# A minibinder for an Acidovorax surface-adhesin protein E-like domain

An arginine near the target's C-terminus stands out in this site, offering a positive charge beside a hydrophobic patch of leucines, valines, alanines and prolines. The target is a surface-adhesin protein E-like domain-containing protein from an unclassified Acidovorax, and the binder is an 81-residue helical miniprotein. The structures and binding effects described here are a prediction model's plausible estimates, and none is measured.

Target sequence: MITVAGLTLAAASSPVNAQSANDPDLWLTLHGDPNDPTTDLVEVRPEPTGLDQRVVLDLRVSRDRGRTSFRGQKYRSYYAKAVVNCSTRKAWYLWLSYFAEPSWSGQTVGREEYREGEAAVLFKDVPGQPYKRMISAACRVRG

Starting binder: MSSAGLTMEEREDMFLLQYFLARLRYYKRRARESGGGRERRAYVRLYRRALRRFRRELARVSDNPAMVRRFQRLAARIVAA

Binder helix 1 lies across the patch, with F15 among target L28, V44, P46, L57, A137 and A138. Binder D13 and E57 form salt bridges with the arginine, target R140. All mutations are in the binder, and each mutant is compared with the parent sequence, meaning the best design up to that point.

## Helix 1 against the target's C-terminal helix

M8D with L16P leaves predicted binding unchanged, and the parent sequence stays. Binder M8 rests on target R133, and L16 on target R140 and V141. The mutant has no reliable placement on the target, so there is no telling what the aspartate or proline touches.

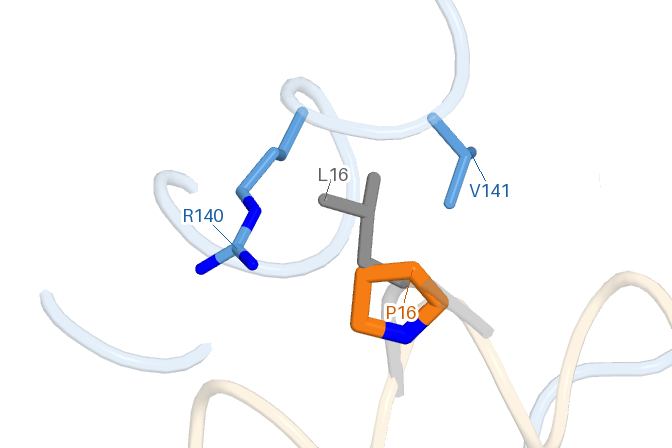
L16P near target R140 and V141, with the old side chain in gray, the new one in orange and target residues in blue. Each close-up shows one of several predicted models, with close polar atoms joined by dashes; some don't hold up in repeat predictions, and the text doesn't count them.

The E12R and F20H mutant is predicted to bind worse and is dropped. In the parent sequence, E12 lies against target A137 and F20 against target V141, while the mutant's pose is uncertain. Arginine may be repelled by target R133 and R140, and histidine is a more polar cover for valine, but their effects cannot be separated.

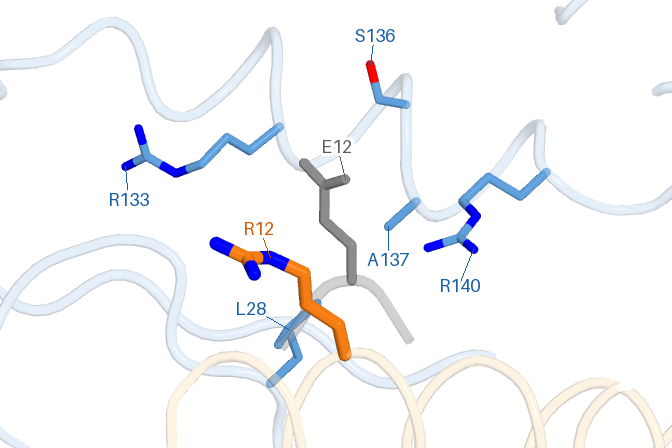
E12R with target R133, S136, A137 and R140.

With S3M, E12W and R70S, predicted binding is reduced, so none is kept. The mutations remove a hydroxyl bonded to target T29, an acid beside target A137 and a salt bridge to target D23, respectively. No dependable pose emerges, and any of these losses, or the bulk of tryptophan, could be responsible.

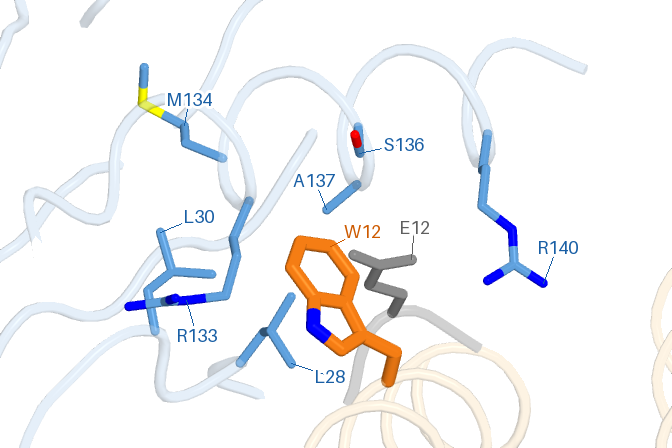
E12W among target L28, R133, A137 and R140.

E9Q, L16P and Q18F together improve the modelled interface, and this mutant becomes the parent sequence. Q18 hydrogen-bonds to the backbone of target L26, whereas F18 lies against target D25, L26, L28 and P46. P16 retains leucine's contacts with target R140 and V141, and Q9, previously out of steady contact, grazes R140.

The binder shifts, bringing its F15 onto target V141 and its R25 into a salt bridge with target D23, while binder R53 loses its bond to the R140 backbone. An aromatic ring on the hydrophobic patch is a plausible source of the gain, though no mutant isolates it.

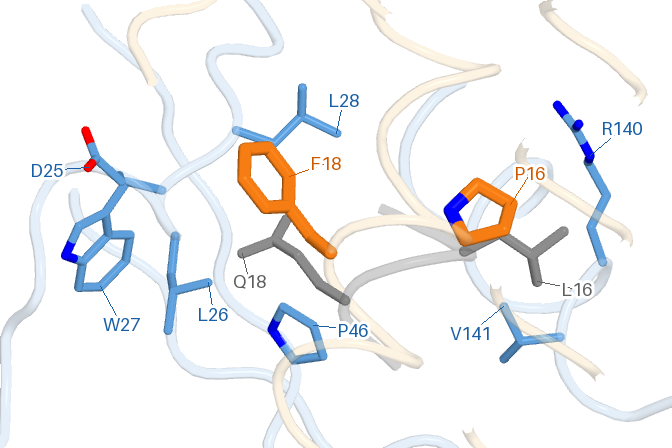
Q18F and L16P with target L26, L28, P46, R140 and V141.

## Around target P46, P48 and V141

Y19L reduces predicted binding and is not retained. The tyrosine spans target P46 and V141, and with leucine the model cannot place the binder with confidence. Leucine is hydrophobic too, so the reach, flat ring or hydroxyl of tyrosine probably matters.

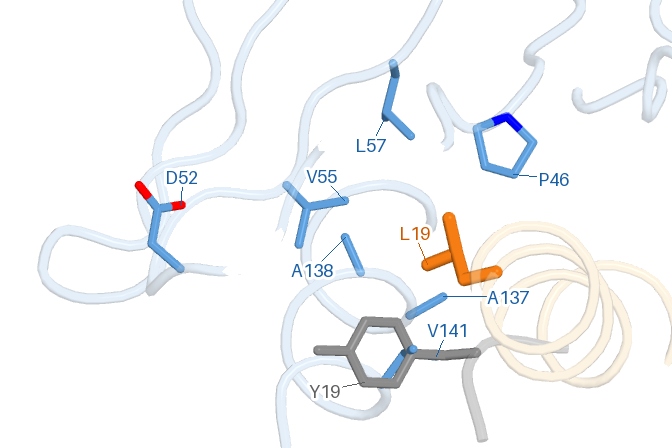
Y19L between target P46, V55 and V141.

R23S makes little difference to predicted binding, and the parent sequence stands. The arginine bonds to the backbone of target G50 and pairs with target D52, while serine only brushes target P48. The pose moves, and binder F18, R25 and R53 lose contacts with target D25, D23 and V141, respectively. The arginine's polar contacts appear dispensable, perhaps because water competes for them.

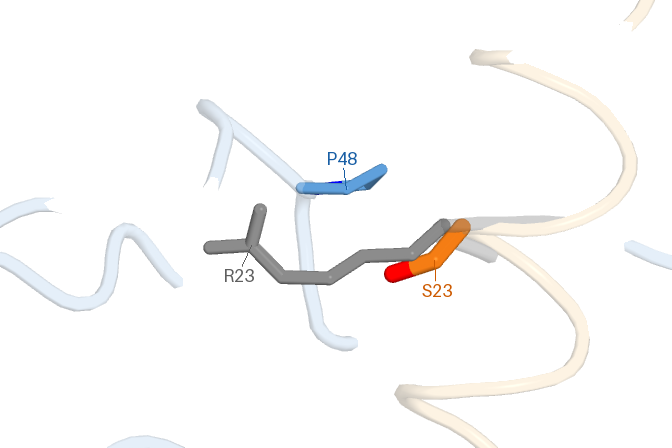
R23S near target P48, with the old binder overlaid on the new pose.

The modelled interface deteriorates with R53T, which is discarded. From helix 2, R53 donates a hydrogen bond to the backbone of target V141. The threonine mutant has no trustworthy pose, and its short side chain probably cannot reach the end of the target helix. The same bond disappears in R23S at little cost, so it may not be the whole explanation.

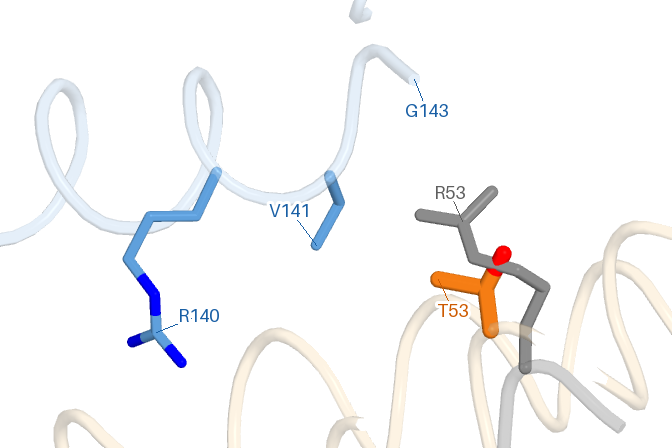
R53T beside target R140, V141 and G143.

D13L combined with Y19Q is predicted to bind worse, and the parent sequence is kept. D13 loses the charge that pairs with target R140, and a polar amide replaces the ring lying on target P46 and V141. The resulting pose is uncertain. The outcome agrees with Y19L in suggesting a need for tyrosine, but leaves the cost of D13L unknown.

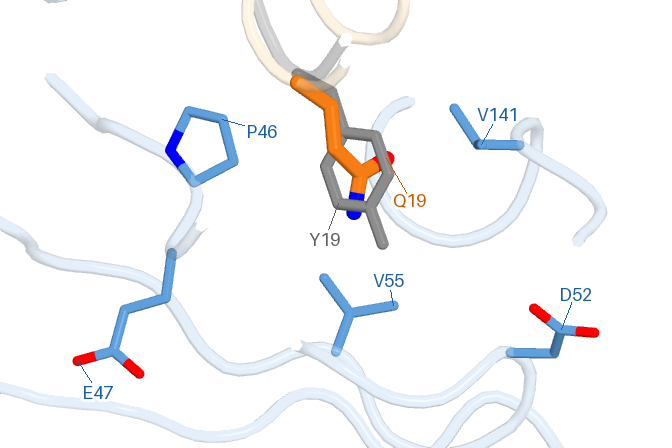
Y19Q with target P46, V55 and V141.

## The flanks at target R133 and L26

Predicted binding is unchanged by E12D, which is not carried forward. E12 has a backbone hydrogen bond with target R140, whereas D12 lies against target R133 and forms a salt bridge with it. Binder A22 also gains contact with target P48. Either acid seems to suit this arginine-rich surface in the present parent sequence.

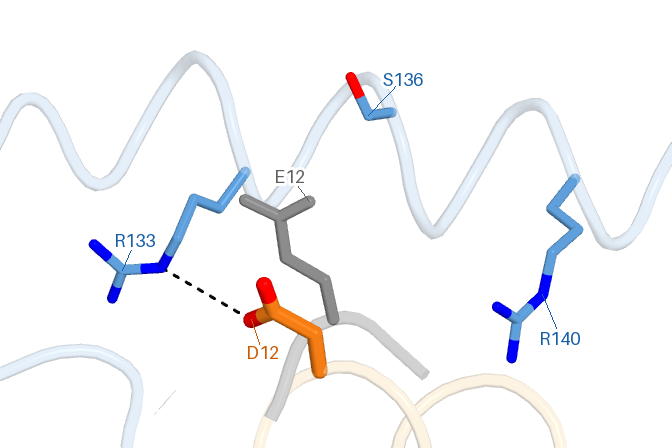
E12D near target R133, S136 and R140.

L21F greatly improves predicted binding and gives the new parent sequence. The local contacts do not explain this, since L21 only skims target L26 and F21 has no consistent target contact. Elsewhere, binder M8 gains target L30 and binder Y26 bonds to the target G50 backbone, while binder S3, F18 and R25 lose contacts with target T29, D25 and D23. The ring may act indirectly, by altering how the binder's helices pack.

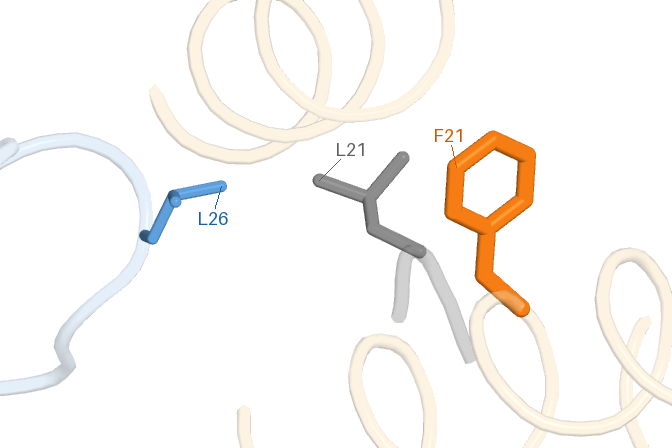
L21F beside target L26.

The mutant carrying E12D, R23M and R70Y is predicted to bind far worse and is dropped. In this parent sequence, E12 touches target R133 and A137 and hydrogen-bonds to S136, but D12 keeps only the salt bridge to R133. M23 rests on target P48 as arginine does. R70 lies against target D25 and bonds to the backbone of D25 and W27, while Y70 makes no lasting contact.

The binder also shifts, separating its M8, F15 and Y26 from target L30, P46 and G50, respectively. Because E12D and R23S are each tolerated in an earlier parent sequence, R70Y is the leading suspect, although the shorter acid may now carry a cost too.

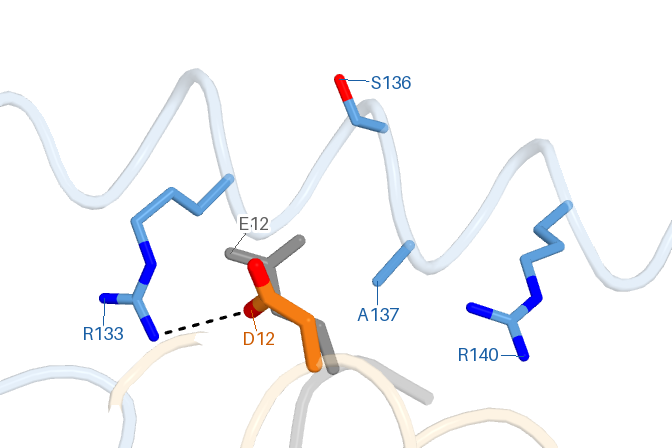
E12D with target R133, S136, A137 and R140.

M8D plus R11N has no appreciable effect on predicted binding, so the parent sequence remains. D8 gives up methionine's contact with target L30 but adds a salt bridge to target R133. N11 preserves the bond to the target T29 backbone and touches target L30 in place of L28. In the shifted pose, binder R25 reaches target P24 and E47, and binder L74 meets P24. Gains and losses may roughly cancel.

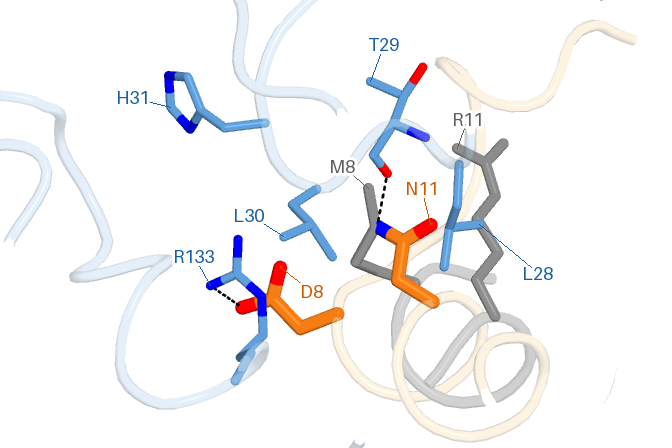
M8D and R11N near target L28, T29, L30 and R133.

R30L with L74F improves the modelled interface, and both pass into the parent sequence. Binder position 30 has no steady target contact before or after. On helix 3, F74 sits against target L26 as leucine does, possibly covering it more fully. Binder R23 gains bonds to the backbone of target P48 and G50, while binder Y26 loses its bond to G50. Neither mutation can be credited alone.

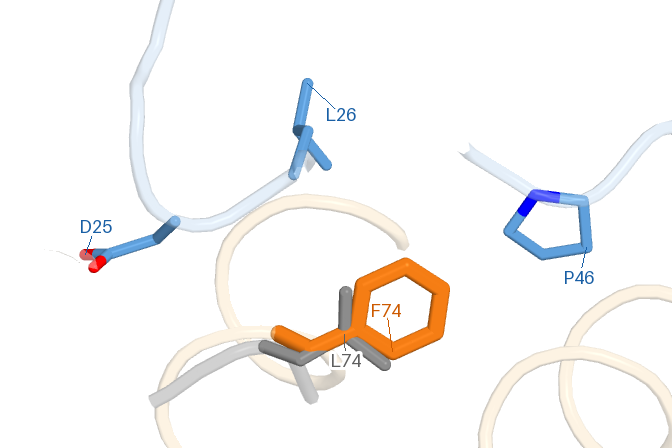
L74F with target D25, L26 and P46.

## The edges of the hydrophobic patch

With R23Q, predicted binding stays about the same, and arginine is retained. Glutamine still lies on target P48 and bonds to its backbone, but loses the bond to target G50. Binder F15 picks up target V55. As with R23S, positive charge seems unnecessary at this position.

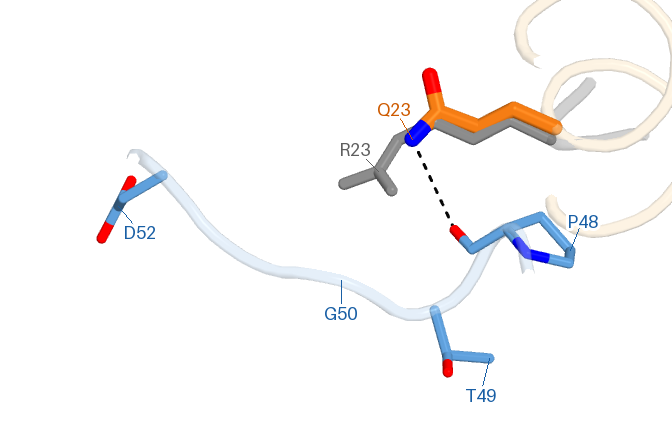
R23Q beside target P48, T49, G50 and D52.

M8P, D63G and I78V leave predicted binding unchanged and are not adopted. M8 contacts target L30, H31 and R133, whereas proline only grazes R133. Shortening I78 to valine nearly removes its contact with target L26, and loop position 63 has no steady contact in either form. The lost packing appears to be peripheral.

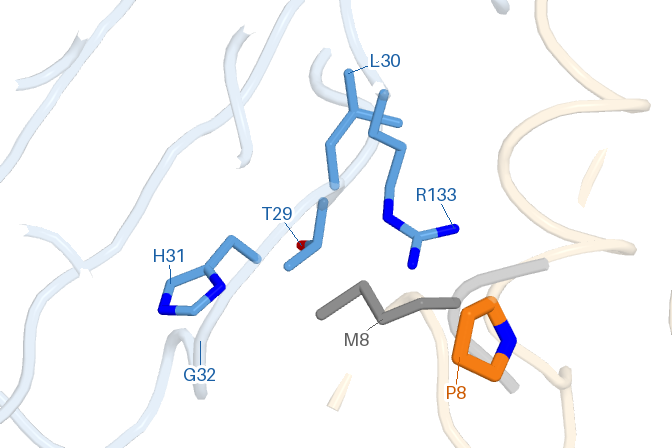
M8P near target L30, H31 and R133.

The A22L mutant is predicted to bind better and takes over as the parent sequence. Alanine touches only target P48, while leucine reaches both P46 and P48, and binder F15 gains target V55. The longer hydrophobic side chain probably fills spare room against the proline rings.

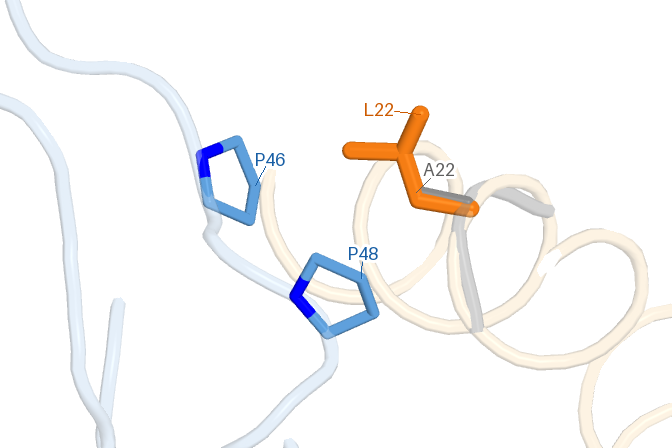
A22L against target P46 and P48.

D13E, M14E and L22F together sharply reduce predicted binding, and the parent sequence is kept. In it, D13 pairs with target R140, M14 covers target L28, and L22 fits against target P46 and P48. The mutant has no credible pose. A charge beside L28, crowding at the prolines or a misaligned salt bridge could each contribute.

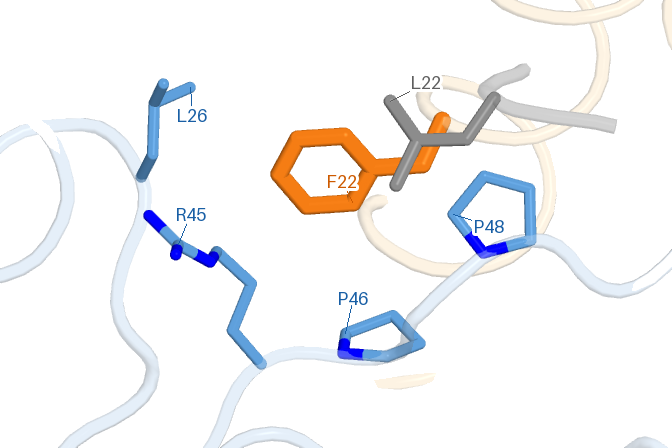
L22F among target L26, R45, P46 and P48.

## What the target wants

The best design carries E9Q, L16P, Q18F, L21F, A22L, R30L and L74F. It is predicted to bind far better than the starting binder, with a confidently modelled interface.

Best design: MSSAGLTMQEREDMFPLFYFFLRLRYYKRLARESGGGRERRAYVRLYRRALRRFRRELARVSDNPAMVRRFQRFAARIVAA

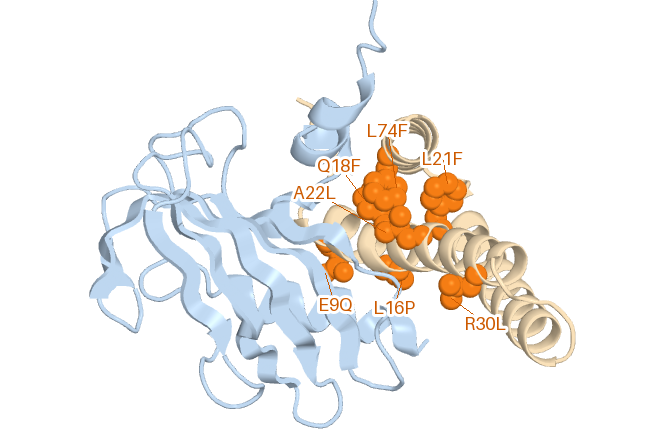
The final complex, with the target in pale blue, the binder in pale orange and side chains that differ from the start as orange spheres.

The predictions favor a hydrophobic face on binder helix 1. F15, which is never mutated, sits at its center, with F18 on target L28 and P46, Y19 across target P46 and V141, and L22 on the two prolines. Binder M14, P16 and F20 extend this face, and F74 covers target L26. Phenylalanine at binder position 21 is strongly favored despite having no steady target contact.

Around that core, the favored design places binder acids E12 and D13 opposite target R133 and R140. Binder R53 reaches the target V141 backbone, and binder R70, R73 and R77 face the acidic stretch containing target D23 and D25. Binder positions 8 and 23 tolerate varied side chains.

The clearest changes to avoid are Y19L and R53T, each of which reduces predicted binding alone. Combined mutants also argue, less firmly, against a basic or bulky residue at binder position 12, an acid at 14, an aromatic ring at 22 and the loss of arginine at 70.